Biochemist: The target is methylated-DNA--[protein]-cysteine S-methyltransferase from Magnetobacterium: MLLLLFGDKASVIVYYDGIDSPIGVVYVVFEGEVLKAVTLERPRCVAHSVSPAIRDQFDEYFAGSRVVFDMRFSLEGVTSFCLDVYTALERVPYGNLCTYKELAKWVGVVGGARAVGQALKKNPLPIVIPCHRVIASDGSLGGFLLGLDVKRWLLEKEKTKKEGGSAPSSDLPRKGTSPLDPIFAMLF

The starting design is a 65-residue minibinder: MEEIIRRFYEELKRRESDMKVDFEEFLRLYKEGKIDIKRVYLEYGRGNEELYRAFMEWYDESKKQ

How does it sit?

Structural biologist: The binder's third helix lies against target Phe73, Leu75, Tyr86 and Glu90, while the loop after its first helix covers target Leu5 and Phe6. Every structure here, and every verdict on binding, is computed rather than measured. Replacements are always in the binder, and the residues they contact are the target's.

Biochemist: The first step is Leu42 to His with Arg46 to Tyr. Leu42 packs against Leu75 and Tyr86; Arg46 touches Phe73, salt-bridges Glu90 and hydrogen-bonds to the Val128 backbone. What happens?

Structural biologist: Predicted binding is much weaker, and no reliable pose emerges. Losing either the hydrophobic packing or the charge pair could be responsible.

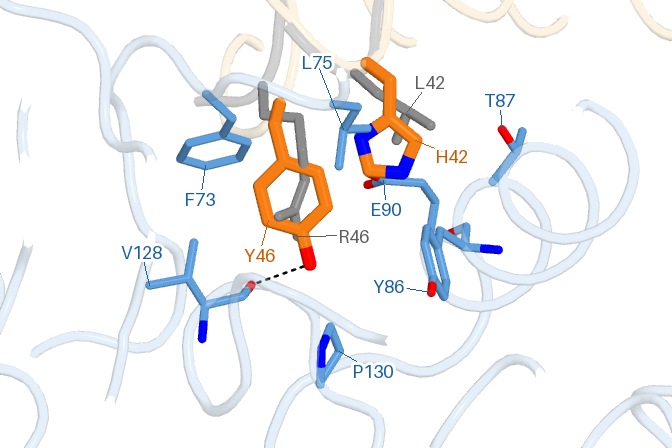
Leu42 to His and Arg46 to Tyr near target Leu75, Tyr86 and Glu90, with old side chains gray, new ones orange and target residues blue. Only one of the repeated predictions is pictured each time, with dashes for its possible hydrogen bonds; the discussion ignores those that don't recur across predictions.

Biochemist: What about Leu29 to Glu, in the second helix, where the leucine has no steady contact?

Structural biologist: It outperforms the parent sequence in silico and takes its place. The glutamate only grazes Leu4 and some contacts elsewhere disappear, so the interface doesn't explain the gain.

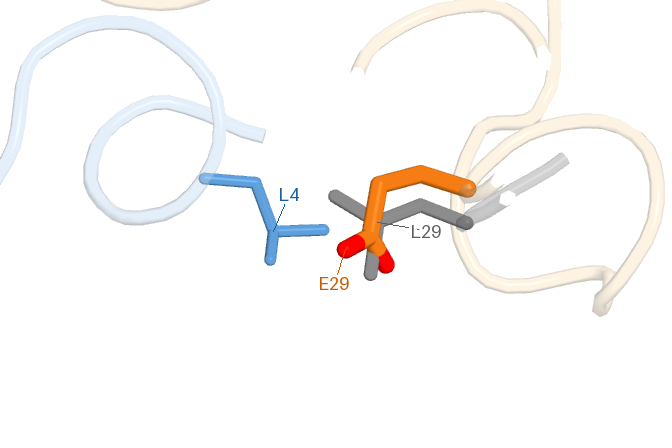
Leu29 to Glu near target Leu4.

Biochemist: And Leu42 to Gln alone? The leucine now rests on Leu75, Tyr86 and Thr87.

Structural biologist: It underperforms badly in silico, and its placement is uncertain. A polar amide probably suits this largely hydrophobic patch poorly.

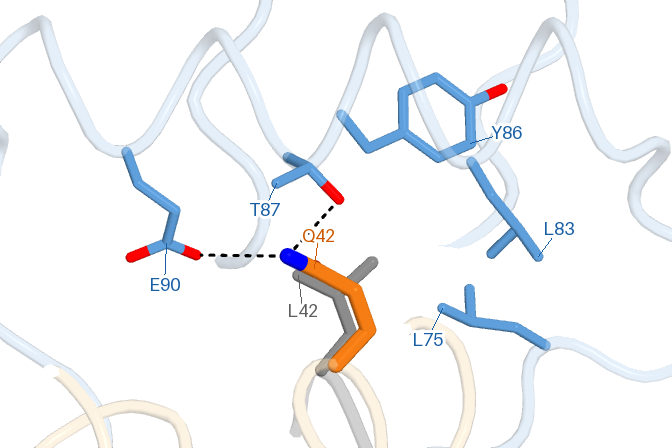
Leu42 to Gln near target Leu75, Tyr86 and Thr87.

Biochemist: Asp18, in a loop, touches Phe6 and pairs with Arg72. How does Asp18 to Lys fare?

Structural biologist: Predicted binding is about the same, so Asp18 stays. Lysine loses the salt bridge and just brushes Leu5 and Phe6. Either that bridge is dispensable or new contacts elsewhere, including binder Asp60 with target Arg91, compensate.

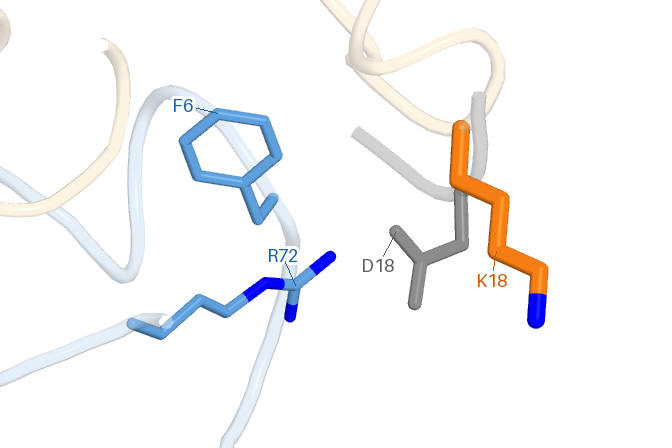
Asp18 to Lys near target Phe6 and Arg72.

Biochemist: Met56, in the fourth helix, has no lasting contact. What does Met56 to Trp do?

Structural biologist: Predicted binding is stronger, and the replacement is kept. Tryptophan packs against Thr87 and Arg91, its broad ring apparently covering surface that methionine leaves free. Binder Leu42 also gains contact with Glu90.

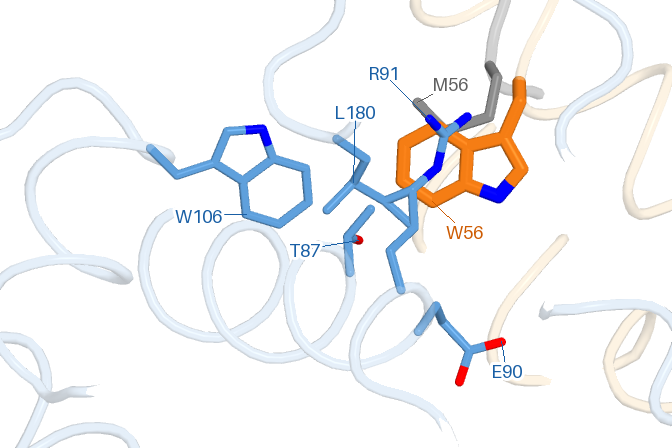
Met56 to Trp near target Thr87 and Arg91.

Biochemist: The next step combines Tyr52 to Phe with Trp56 to Val. Tyr52 has no steady partner at this point, while Trp56 has Thr87 and Arg91.

Structural biologist: The pair underperforms the parent sequence by a wide margin in silico. Both new residues meet the target's C-terminal stretch: Phe52 touches Leu180, Ile183 and Phe184, and Val56 touches Leu187. These contacts may not make up for losing tryptophan's packing, though neither replacement is isolated.

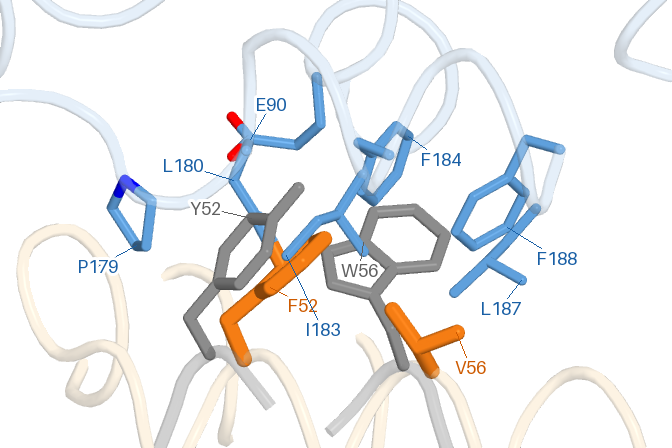
Tyr52 to Phe and Trp56 to Val near target Leu180, Ile183, Phe184 and Leu187.

Biochemist: What of Glu11 to Leu, Asn48 to Ser and Tyr52 to Lys together? None of the old residues holds a steady contact.

Structural biologist: This version outperforms in silico, and all three are carried forward. The new residues make no lasting contacts either, leaving the gain unexplained and the credit unassigned.

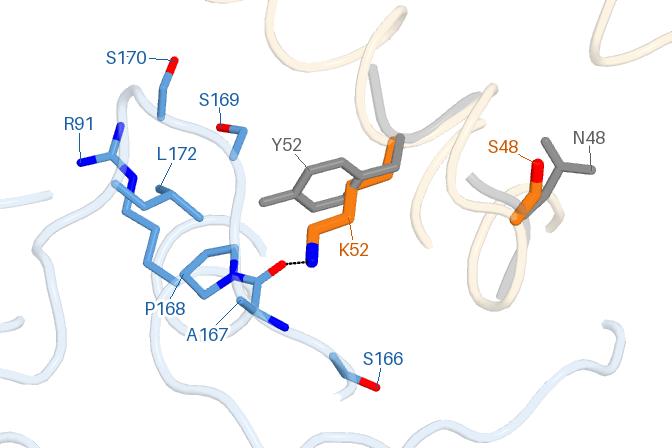
Tyr52 to Lys and Asn48 to Ser, with target Arg91, Ser169 and Leu172.

Biochemist: Then come Arg15 to Ala, Phe26 to Leu and Tyr41 to Lys. Arg15 pairs with Asp70, Phe26 leans on Leu5, and Tyr41 packs against Glu90 and hydrogen-bonds to it.

Structural biologist: Predicted binding is far weaker, with no dependable pose. Lysine could in principle pair with Glu90, but removing a salt bridge and two aromatic rings at once seems too costly.

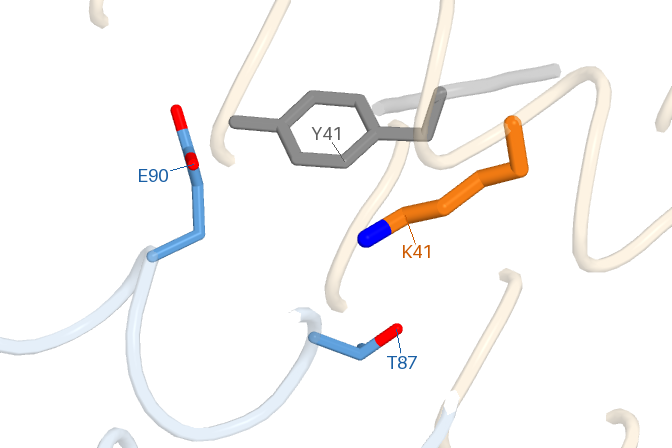
Tyr41 to Lys near target Thr87 and Glu90.

Biochemist: And Ile35 to Met, Tyr41 to Leu and Phe55 to Asp? Ile35 touches Met1 and Leu4, Tyr41 holds Glu90, and Phe55 lies on Thr87.

Structural biologist: They underperform heavily in silico, and the binder finds no convincing position. Leucine lacks tyrosine's hydroxyl and aspartate puts charge where a ring packed; any of the three replacements may contribute.

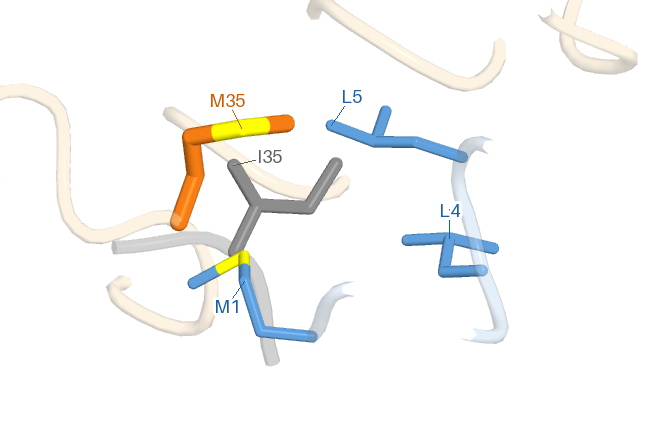
Ile35 to Met near target Met1, Leu4 and Leu5.

Biochemist: How about Leu42 to Val with Gly47 to Tyr? Leu42 contacts Leu75, Tyr86, Thr87 and Glu90, while Gly47 skims Val68, Phe69 and Asp70.

Structural biologist: Predicted binding is much weaker, and the pose is unresolved. Valine may be too short to fill leucine's place, or tyrosine may crowd the loop.

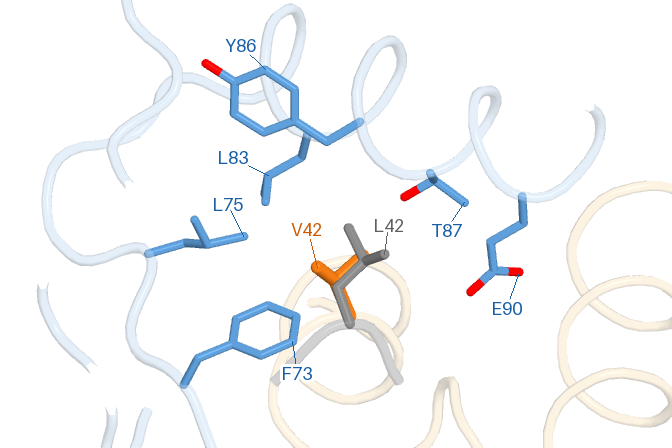
Leu42 to Val near target Leu75, Tyr86, Thr87 and Glu90.

Biochemist: Glu43 packs against Phe73 and Leu75 and hydrogen-bonds to the backbone of each. What follows from Glu43 to Trp?

Structural biologist: It underperforms markedly in silico. Tryptophan touches Leu2 and Phe73 and still bonds to the Phe73 backbone, but the Leu75 hydrogen bond goes, and binder Leu42 loses Tyr86. The site seems to need glutamate's particular reach and hydrogen bonding.

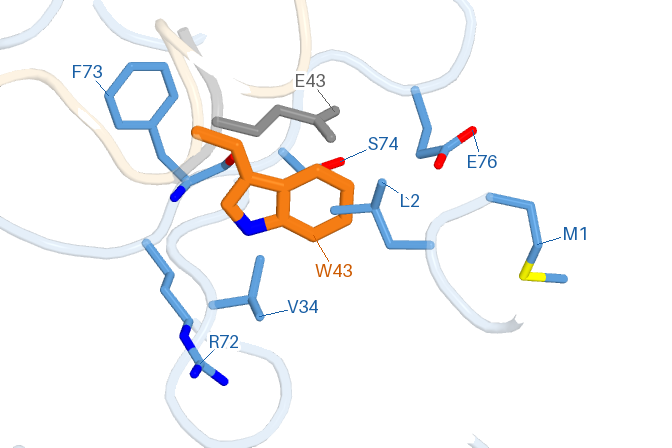
Glu43 to Trp near target Leu2 and Phe73.

Biochemist: What about Glu16 to Tyr with Asp60 to Glu? Glu16 touches Phe6 and salt-bridges Arg72; Asp60 currently has no stable partner.

Structural biologist: Predicted binding is stronger, and both join the parent sequence. Tyr16 packs against Phe6 and Arg72, while Glu60 makes no steady contact. An aromatic ring can suit both phenylalanine and arginine's flat end, but the pairing prevents crediting tyrosine alone.

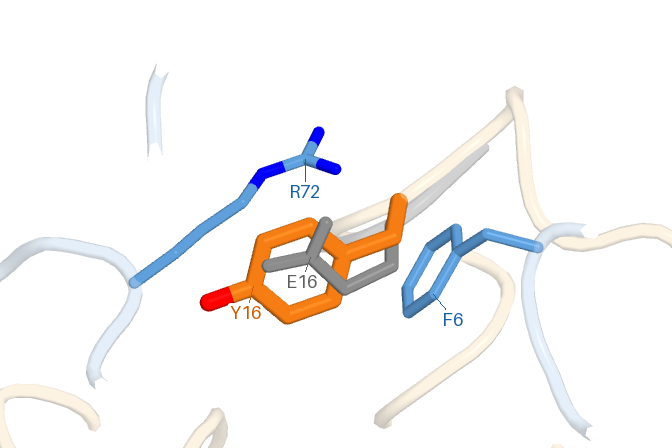
Glu16 to Tyr near target Phe6 and Arg72.

Biochemist: And Lys34 to Arg, where the lysine only grazes Met1 and Leu4?

Structural biologist: Predicted binding is essentially unchanged, so Lys34 remains. Arginine offers the same charge and equally faint contacts.

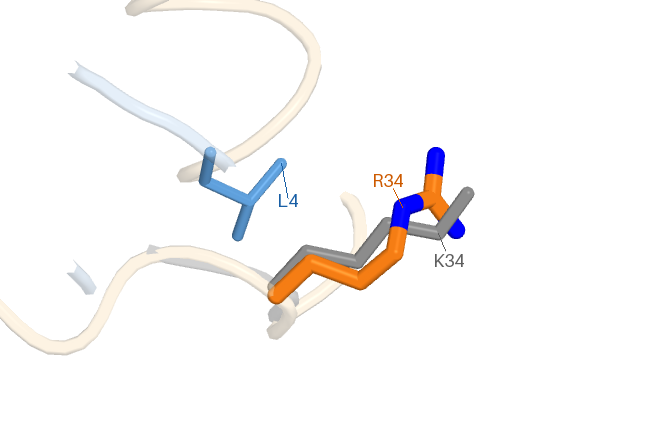
Lys34 to Arg near target Leu4.

Biochemist: Now take Glu29 to Gln, Glu43 to Asn and Phe55 to Arg. Glu29 brushes Leu4, Glu43 lies along Phe73, Ser74 and Leu75 with its hydrogen bonds, and Phe55 rests on Thr87.

Structural biologist: Predicted binding is far weaker, without a trustworthy pose. Asparagine may be too short to reach the Leu75 backbone, though the other replacements could matter as much.

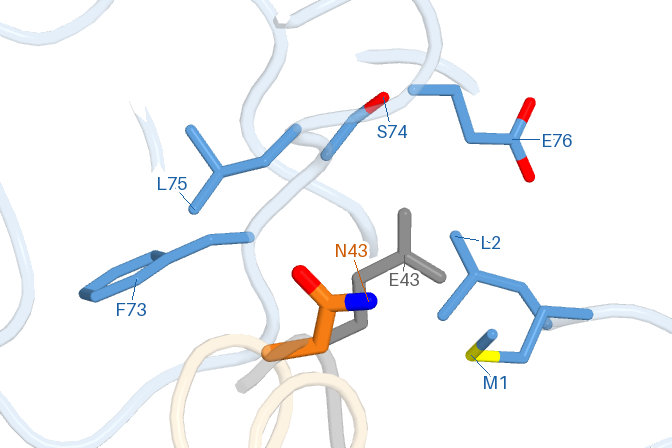
Glu43 to Asn near target Phe73, Ser74 and Leu75.

Biochemist: Leu12, in the first helix, hardly reaches Leu5. What does Leu12 to Arg do?

Structural biologist: It underperforms severely in silico. Arginine packs against Phe6, but binder Tyr16 loses Phe6 and Arg72, and binder Asp18 loses a salt bridge to Lys9. The long, charged side chain probably disturbs that loop.

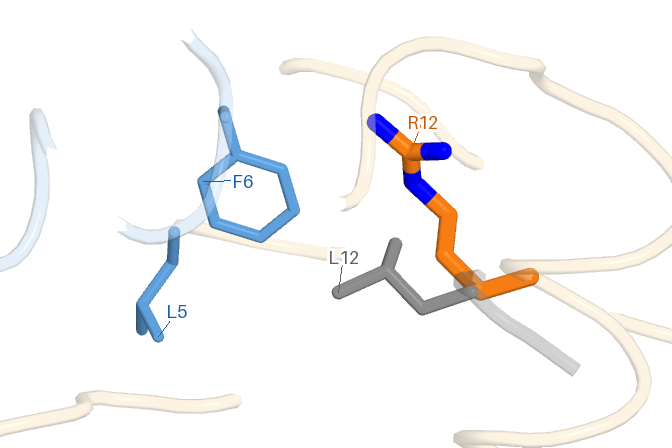
Leu12 to Arg near target Leu5 and Phe6.

Biochemist: Which design comes out best?

Structural biologist: The one carrying Leu11, Tyr16, Glu29, Ser48, Lys52, Trp56 and Glu60. Its modelled interface is confident, and predicted binding is far stronger than at the start: MEEIIRRFYELLKRRYSDMKVDFEEFLREYKEGKIDIKRVYLEYGRGSEELKRAFWEWYEESKKQ

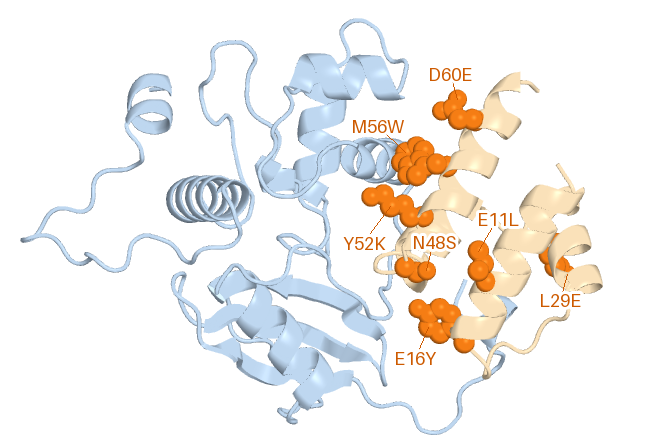
The final complex, with the target pale blue, the binder pale orange and side chains that differ from the start as orange spheres.

Biochemist: So what does this target want?

Structural biologist: The predictions favor an intact third helix, with leucine at binder position 42 against target Leu75 and Tyr86, and glutamate at 43 bonding to the target backbone. Binder Tyr41 and Arg46 engage target Glu90 and look worth keeping, although they change only alongside other residues.

Around that core, the predictions favor tryptophan at 56 against target Arg91 and, less certainly, aromatic rings at 16, by target Phe6 and Arg72, and at 55, by target Thr87. Binder Met19, Val21 and Phe26 provide hydrophobic cover for target Leu5. Positions 18 and 34 tolerate the replacements tried. The changes to avoid are a polar residue at 42, a bulky ring at 43 and arginine at 12.